# Changing an antibody against EutQ, variant by variant

The target was the ethanolamine utilization protein EutQ from Pseudomonadota: MTTEKTLPRVMRFGDLAFQPREEKPEMAQLAEIVGEQDGTPLSAGYARLSNARIEWTVLYDEVVTVMEGSIKIHTPQGVLQAGPLDCIWLPAGTPLIYEAESALIHYCLHPSNWASARTAA

The starting antibody Fv, numbered sequentially along each chain, was: VH: EVQLVQSGAEVKKPGASVKVSCKASGYTFTKYNMHWVRQAPGQGLEWIGGINPADGETKYRRKFQGRVTMTADTSTSTVYMELSSLRSEDTAVYYCTRVFFDAGSVAFKYWGQGTLVTVSS VL: DVQVTQSPSSLSASVGDRVTITCRSSQSLDYDEYFNGLSWYLHKPGKAPQLLIYGASKRASGVPDRFSGSGSGTDFTLTISSLQPEDFATYYCLQITDSPVTFGQGTKVEIK

Co-folded model of the target and the binder:
């Protein structure tokens, strides 16, 4: 039942199709570049945040790199503030609020099957 | 916008099989599990099972084990539920529903319109 | 298997009444501190179920403020603060924290 890995490729940023987030679609657009469908436990992509204040709980280990603009991530331990080239570490189970007037972020997370594994077993 | 569109109503005789389709759009089909729920006349909602469309893995309620088969076709973004050895008590409206995650919680937010399956002599 | 039991099975109420429906699970639905699979649904004949409350207490987008949920562990409550004519329906709780997914038996709310 394991999906075979796809071949190495270049994902050109200009070709990415950003899709609105399901909740609060005016606040975030996302483009995944690799994920479960590629036969890997890694997921990575981009999110563009616009006047965003988004509650979430990460169900995966995640590193976020800020590509443009700035972001605040509110956590129980305090506010994490980052600008271009900064990275934010978010371990699985962290409840948070993403806050950004304007930001482009790159994310990388594990495991890619975080959603499908939680409701099929 | 997430949409789930099911196939039309079916009339079957006892002992036959039925295959109901659920076509998904508005999201990455392989990212989230699909579930099937039914309601027989005068009865409550009953979970039948679920499928991970990324790898085809399934989980069925014990009472349906051996009579139900769920499959996914990633090329058409469609999930199928086949129920065999039909009995009159299988008369019900069958729904597909997709898992939804937000803020550390999970639920069934998106539902198909339902498919009436009638089993009669 | 986790069983969820609703109470009452039916009720009659008038417009403007406060309505309370309870759901009790056979084991804790706080599987871990960042995951909760208790949700509430409204179901009317001829329509698909509609999500009202998820994570025990979070109101789904587009659901009126009169609907609220509370509880944790094994005991959960749906409250309709001021019943409206459109609220006659059958209400279900659901646990999706553990397999198999299980619904409560339903609570039919009838408007006098």
């Amino acid at each position: 039942m394991t999906t075979e890995k796809t071949l190495p490729r270049v994902m050109r940023f200009g070709d990415l199709a950003f899709q609105p987030r399901e909740e609060k679609p005016e606040m975030a657009q996302l483009a995944e570049i690799v994920g479960e469908q590629d036969g890997t436990p890694l997921s990575a992509g981009y999110a563009r945040l616009s006047n965003a204040r988004i509650e979430w709980t990460v169900l995966y280990d995640e590193v976020v790199t800020v590509m443009e603009g700035s972001i605040k991530i509110h956590t129980p331990q305090g506010v994490l503030q980052a600008g271009p080239l900064d990275c934010i570490w978010l371990p699985a189970g962290t409840p948070l609020i993403y806050e950004a007037e304007s930001a482009l972020i790159h994310y990388c997370l594990h495991p890619s099957n975080w959603a499908s594994a939680r409701t099929a077993a | 916008e997430v949409q789930l569109v099911q196939s039309g109503a079916e009339v079957k005789k006892p002992g036959a099989s039925v295959k109901v389709s659920c076509k998904a759009s508005g999201y990455t089909f392989t990212k989230y599990n699909m579930h099937w729920v039914r309601q027989a006349p005068g009865q409550g909602l009953e979970w039948i099972g679920g499928i991970n469309p990324a790898d085809g893995e399934t989980k069925y309620r014990r009472k349906f084990q051996g009579r139900v088969t769920m499959t996914a076709d990633t090329s058409t973004s469609t999930v199928y539920m086949e129920l065999s050895s039909l009995r009159s008590e299988d008369t019900a409206v069958y729904y597909c529903t997709r898992v939804f995650f937000d803020a550390g919680s999970v639920a069934f937010k998106y539902w198909g319109q339902g498919t009436l399956v009638t089993v009669s002599s | 298997d986790v069983q969820v039991t609703q109470s009452p099975s039916s009720l009659s109420a008038s417009v403007g009444d406060r309505v309370t429906i309870t759901c009790r699970s056979s084991q804790s639905l706080d599987y871990d501190e960042y995951f909760n699979g208790l949700s509430w649904y409204l179901h009317k004949p001829g329509k698909a179920p509609q999500l009202l409350i998820y994570g025990a207490s979070k109101r789904a987008s587009g659901v009126p403020d009169r609907f609220s949920g509370s509880g944790s562990g094994t005991d959960f409550t749906l409250t309709i603060s001021s019943l409206q004519p459109e609220d006659f329906a059958t209400y279900y709780c659901l646990q999706i924290t553990d397999s198999p997914v299980t619904f409560g038996q339903g609570t039919k709310v009838e408007i006098k």

All structures and binding effects described here were computed predictions, not measurements.

1. Heavy-chain A54L and D55N made predicted binding stronger, and this variant became the baseline. In CDR-H2, Ala54 had rested against target Glu36, and the longer leucine reached Gln37 as well. Asn55 kept little of the aspartate's contact with target Met1. Wider packing may have helped, as may removing a negative charge near an acidic residue.

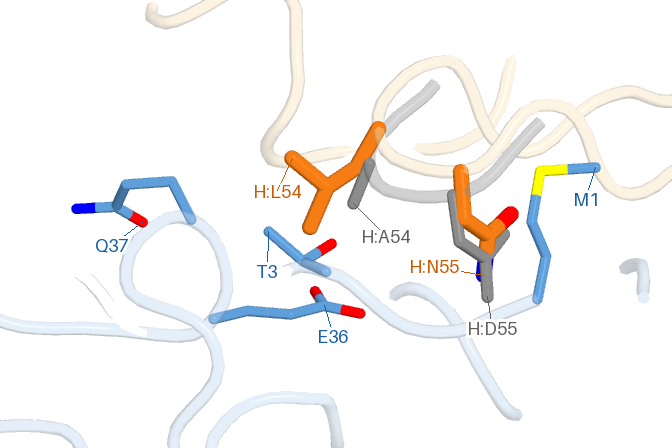
Heavy-chain A54L and D55N near target Met1, Glu36 and Gln37, with old side chains gray, new ones orange and target residues blue. Here and below, any dashes link polar atoms that lie close in one sampled model; the text counts only contacts that most of the models share.

2. Carrying heavy-chain N33H and A103L, the antibody was predicted to bind far more weakly than the baseline. Asn33 in CDR-H1 had hydrogen-bonded to target Thr119 and the Ser116 backbone, while Ala103 in CDR-H3 had grazed target Glu55 through Thr57. Either larger side chain might have fitted badly, but the complex could not be modelled reliably.

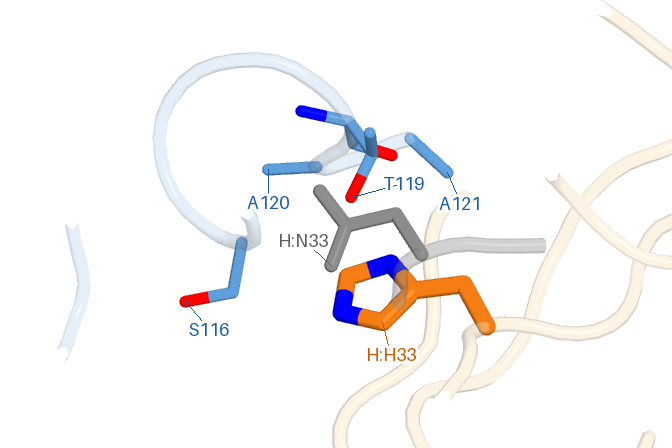
Heavy-chain N33H with target Ser116 and Thr119.

3. Predicted affinity with heavy-chain N33Q and F100N fell far below the baseline. Gln33 kept the asparagine's hydrogen bonds and added one to the backbone of target Ala121. In CDR-H3, however, Asn100 lost the phenylalanine's packing against target Glu23, and heavy-chain Asp102 sat close to that same acid. Lost packing and repulsion may have outweighed the extra bond.

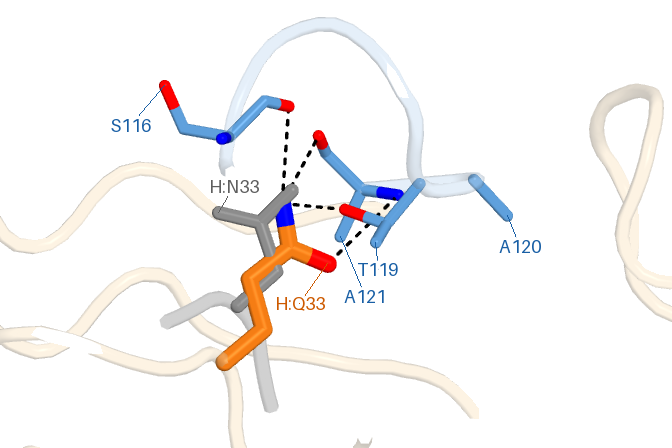
Heavy-chain N33Q with target Ser116, Thr119 and Ala121.

4. Heavy-chain L54I and G104A made modelled binding far weaker. Isoleucine still lay against target Glu36 and Gln37, and Ala104 in CDR-H3 pressed on target Thr57, which glycine had only brushed. These contacts did not explain the drop, though the loop may have needed glycine's backbone freedom.

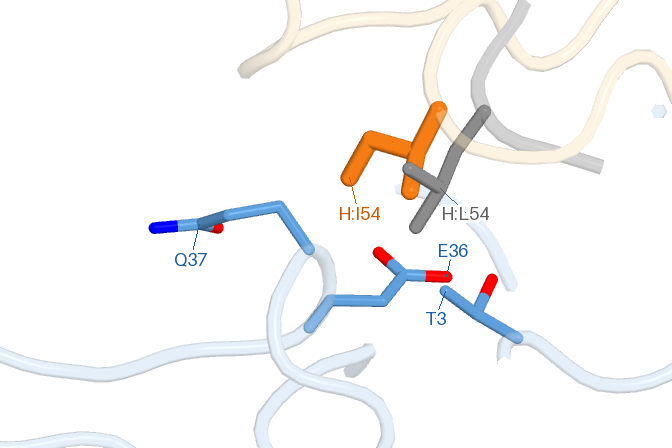
Heavy-chain L54I with target Glu36 and Gln37.

5. With heavy-chain N33S and V106Y, the antibody was expected to be a much weaker binder. The model gave no dependable placement on the target. Serine may have been too short for Asn33's hydrogen bonds, or tyrosine too bulky where Val106 in CDR-H3 had skimmed target Thr119.

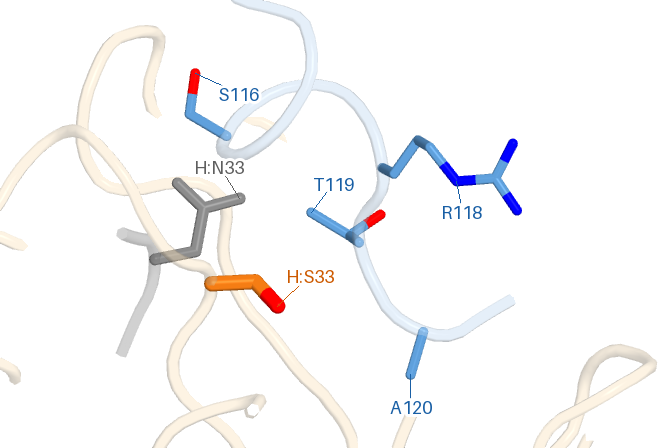
Heavy-chain N33S with target Ser116, Arg118 and Thr119.

6. Computed affinity declined with heavy-chain H35N and F100P. Position 35 traded faint contact with target Thr119 and Ala120 for faint contact with Ala121, and Pro100 gave up the packing on target Glu23. The antibody shifted on the target, and heavy-chain Phe101 left target Ala115 and met Arg21 and Glu22. Proline's rigid backbone may have reshaped CDR-H3.

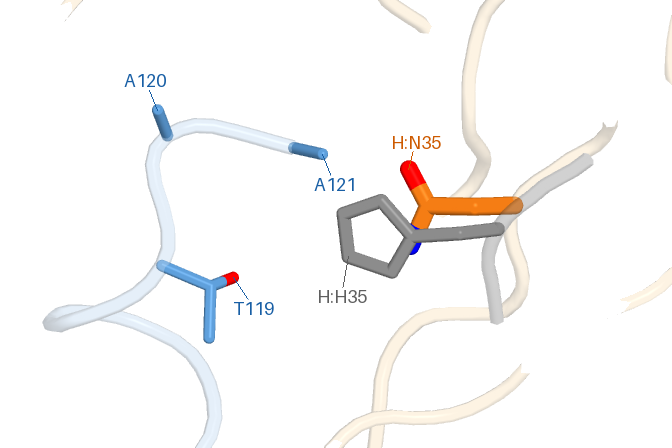
Heavy-chain H35N with target Thr119, Ala120 and Ala121.

7. Heavy-chain K59L and light-chain I96S made predicted binding far weaker and left the arrangement of the complex uncertain. Lys59 in CDR-H2 had lightly touched target Ala121, as Ile96 in CDR-L3 had Arg118 and Thr119. Such slight contacts did not account for so large a loss.

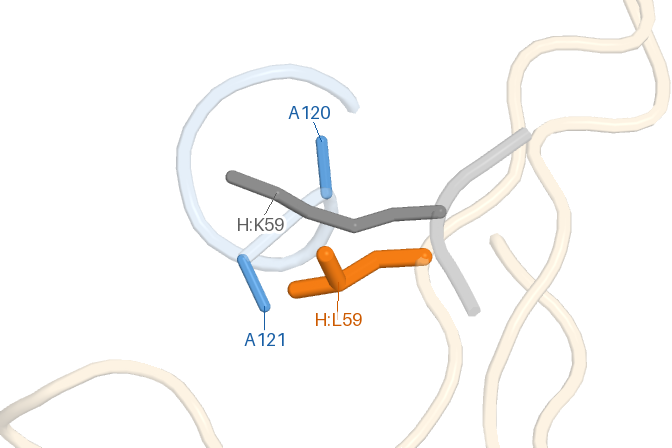
Heavy-chain K59L with target Ala120 and Ala121.

8. Carrying heavy-chain Y32H and light-chain V101G, the antibody was predicted to bind more strongly, and both changes joined the baseline. His32 in CDR-H1 lost the tyrosine's contact with target Ala115, but neighbouring Lys31 gained a salt bridge to target Glu32 and a hydrogen bond to Gln37. The smaller ring may have let the loop settle differently. Light-chain position 101 had no consistent target contact before or after, though an indirect effect remained possible.

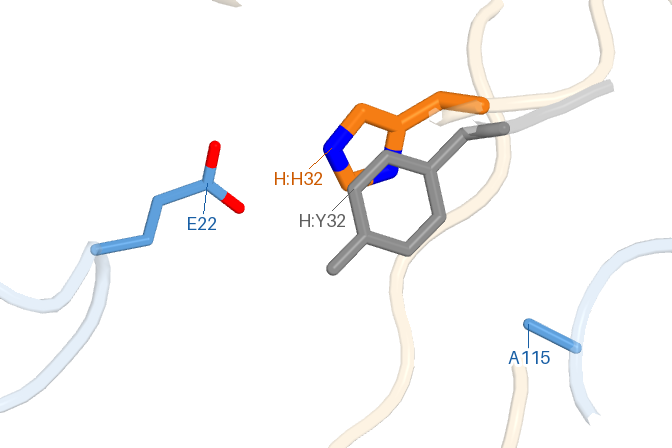
Heavy-chain Y32H with target Glu22 and Ala115.

9. The affinity prediction for heavy-chain A103F and light-chain D32N was a decline. Phe103 packed against target Glu55 and Trp56, which alanine had hardly reached. In CDR-L1, neutral Asn32 lost the aspartate's salt bridge to target Arg118, and light-chain Tyr34 slipped off target Leu59 and Ala92. The added ring apparently did not offset those losses.

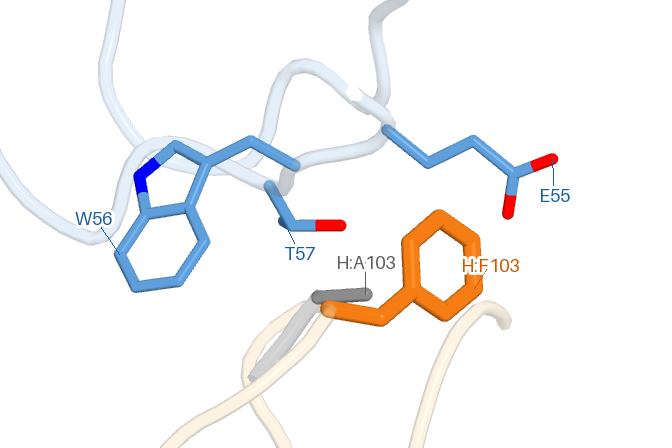
Heavy-chain A103F with target Glu55, Trp56 and Thr57.

10. Heavy-chain L54N and light-chain Y34H made computed binding weaker. Asn54 kept contact with target Gln37 but lost Glu36. Tyr34 had covered target Thr57, Leu59, Ala92 and Gly93, whereas histidine rested on Pro95 alone. Both replacements were more polar and covered less of the target, which plausibly explained the result.

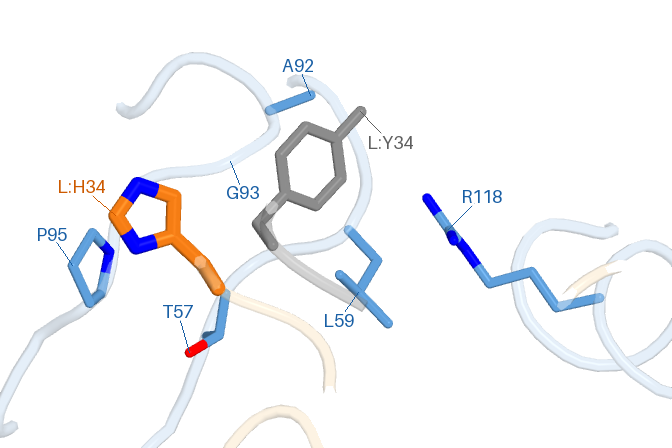
Light-chain Y34H with target Thr57, Leu59, Ala92, Gly93 and Pro95.

11. With heavy-chain N52S and light-chain Y34R, the antibody was expected to bind more weakly. Ser52 in CDR-H2 lost glancing contacts with target Glu36 and Ser116. Arg34 merely brushed target Thr57 and Pro95, and light-chain Asp32 lost its salt bridge to target Arg118. A flexible, charged side chain seemed a poor substitute for tyrosine's broad ring.

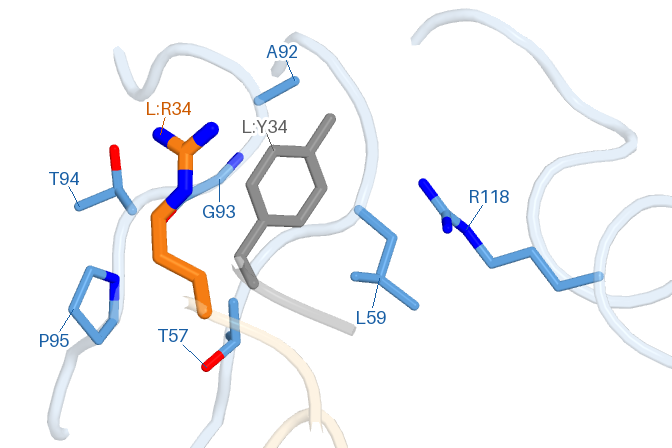
Light-chain Y34R with target Thr57, Leu59, Pro95 and Arg118.

12. Modelled affinity with heavy-chain F101I and light-chain F35K stayed near the baseline, and neither change was kept. Ile101 in CDR-H3 preserved packing on target Trp114, Ala115 and Thr119 and exchanged Leu59 for Trp56, suggesting that another hydrophobic residue could serve. Lys35 lost the ring's contacts with target Leu59 and Arg118. A new salt bridge from light-chain Lys58 to target Glu55 may have compensated for losing the one from light-chain Asp32 to Arg118.

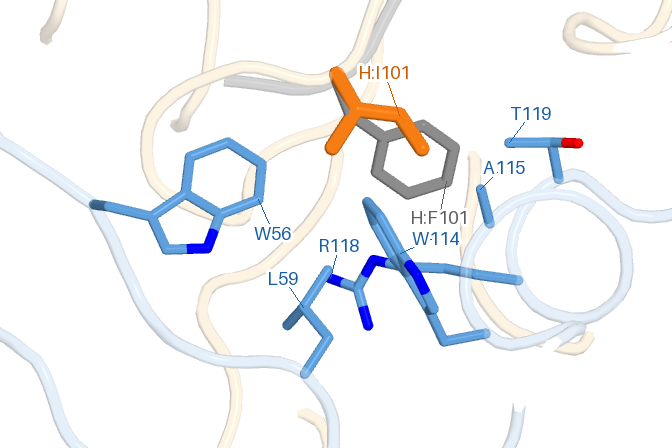
Heavy-chain F101I with target Trp56, Leu59, Trp114, Ala115 and Thr119.

13. Heavy-chain F101Y and D102P made predicted binding far weaker. Tyr101 hydrogen-bonded to target Thr119 and the Ala115 backbone but no longer lay against Leu59 and Trp114. Pro102 removed a salt bridge to target Arg21, and the light-chain bridge to Arg118 also disappeared. The new hydrogen bonds were probably a poor exchange for hydrophobic packing and charge pairing, and proline may also have strained the loop.

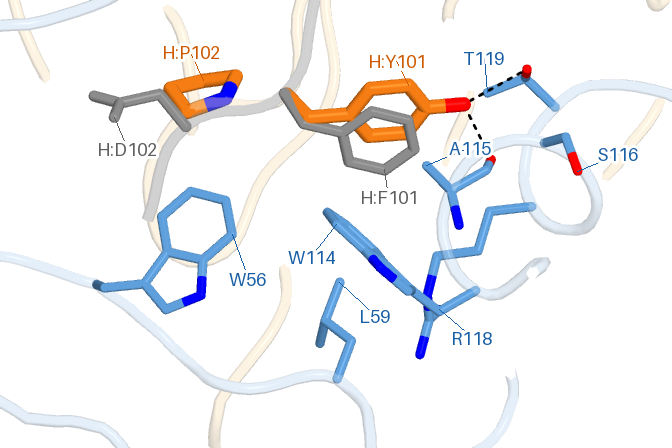
Heavy-chain F101Y and D102P with target Trp56, Leu59, Trp114, Ala115 and Thr119.

14. Carrying heavy-chain R98S and V106I, the antibody was modelled as a much weaker binder. Ile106 sat more firmly on target Thr119, but Ser98 lost the salt bridge to target Glu22, and heavy-chain Phe100 came off Glu23. Heavy-chain His32 gained a hydrogen bond to Glu22, which likely could not replace arginine's charge at the base of CDR-H3.

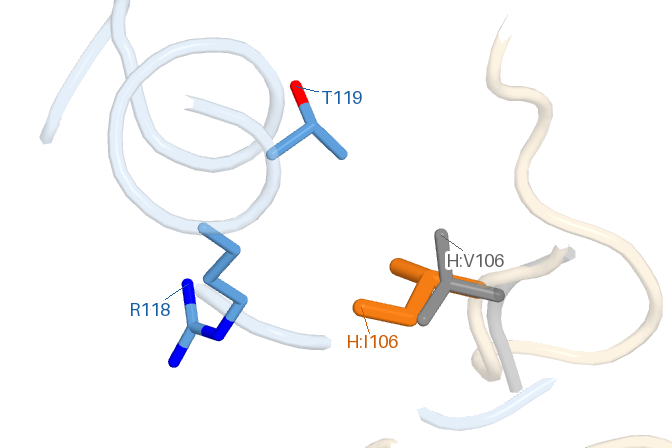
Heavy-chain V106I with target Arg118 and Thr119.

15. Predicted affinity improved with heavy-chain F100H and light-chain Y31D, and this variant became the baseline. His100 kept phenylalanine's packing on target Glu23 and added hydrogen bonds to Glu22 and Glu23. A ring able to donate hydrogen bonds seemed well suited to this acidic pair. Light-chain position 31 made no lasting target contact in either form, although its contribution was not tested separately.

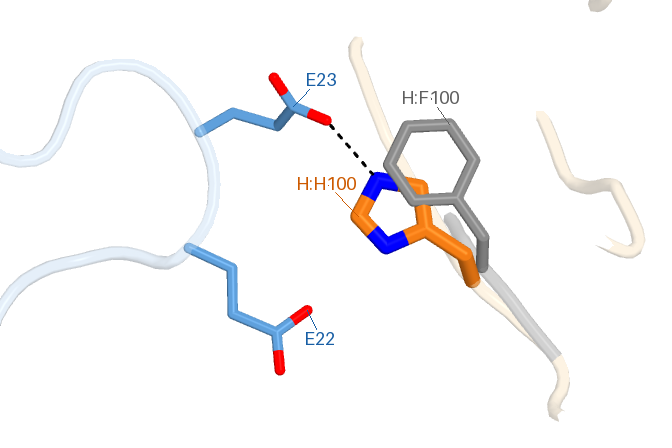
Heavy-chain F100H with target Glu22 and Glu23.

16. Heavy-chain E57T and light-chain F35Y made little difference to computed binding, so the baseline stood. Thr57 in CDR-H2 lost only a faint contact with target Met1. Tyr35 left target Leu59 and just grazed Arg118, suggesting that the phenylalanine's packing was dispensable.

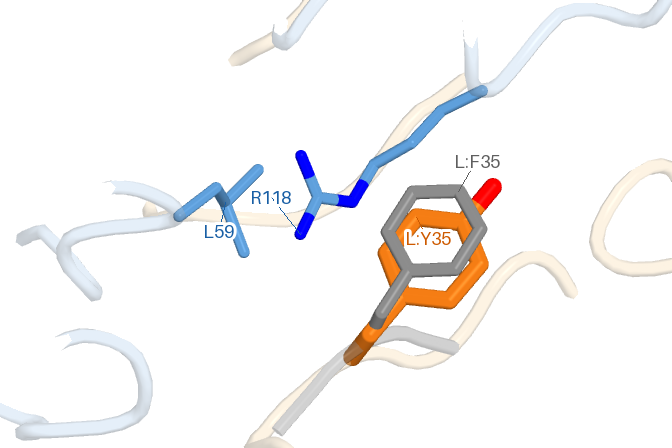
Light-chain F35Y with target Leu59 and Arg118.

17. With heavy-chain N33Q and D102E, the antibody was predicted to bind more weakly. Gln33 again added a hydrogen bond to the backbone of target Ala121. Glu102 formed a salt bridge to target Arg21 while staying, like the aspartate, close to negatively charged Glu23. These gains did not explain the decline, though longer side chains can cost more to hold in place.

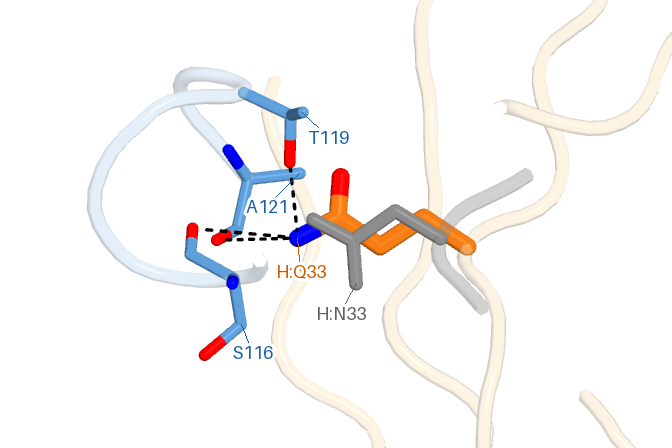
Heavy-chain N33Q with target Ser116, Thr119 and Ala121.

Variant 15 was the best overall, with far stronger predicted binding than the start and a confidently modelled interface. It carried heavy-chain Y32H, A54L, D55N and F100H, plus light-chain Y31D and V101G.

Its sequence was: VH: EVQLVQSGAEVKKPGASVKVSCKASGYTFTKHNMHWVRQAPGQGLEWIGGINPLNGETKYRRKFQGRVTMTADTSTSTVYMELSSLRSEDTAVYYCTRVHFDAGSVAFKYWGQGTLVTVSS VL: DVQVTQSPSSLSASVGDRVTITCRSSQSLDDDEYFNGLSWYLHKPGKAPQLLIYGASKRASGVPDRFSGSGSGTDFTLTISSLQPEDFATYYCLQITDSPGTFGQGTKVEIK

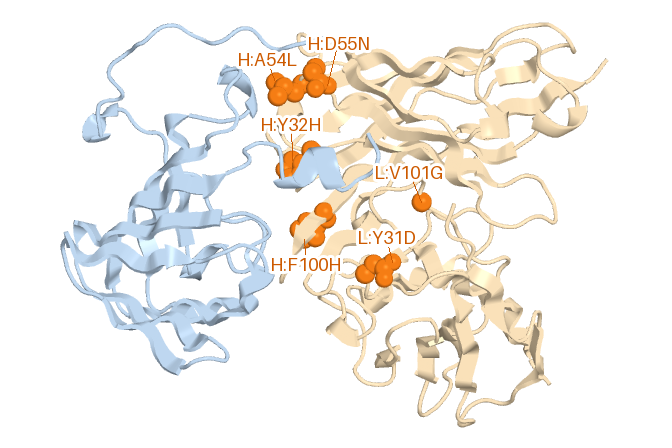
The final complex, with the target pale blue, the antibody pale orange and side chains that differ from the start as orange spheres.

Because changes came in pairs, preferences at single positions remained inferences. Opposite the target's acidic residues, the predictions favored positive charges and hydrogen-bond donors: heavy-chain Arg98, His100 and Lys109 at Glu22 and Glu23, and heavy-chain Lys31 at Glu32. At target Ser116 and Thr119, they favored the compact amide of heavy-chain Asn33, since every variant that replaced it fared worse.

For packing, they favored a hydrophobic residue at heavy-chain 101 against target Trp114 and Ala115, leucine at heavy-chain 54 against Glu36 and Gln37, and tyrosine at light-chain 34 across Thr57, Leu59, Ala92 and Gly93. Light-chain 35 appeared more tolerant.

The predictions argued against prolines at heavy-chain 100 and 102, larger residues at 103, 104 and 106, and removing the charge of heavy-chain Arg98. Extra contacts alone were a poor guide, as several variants gained hydrogen bonds and still lost predicted affinity.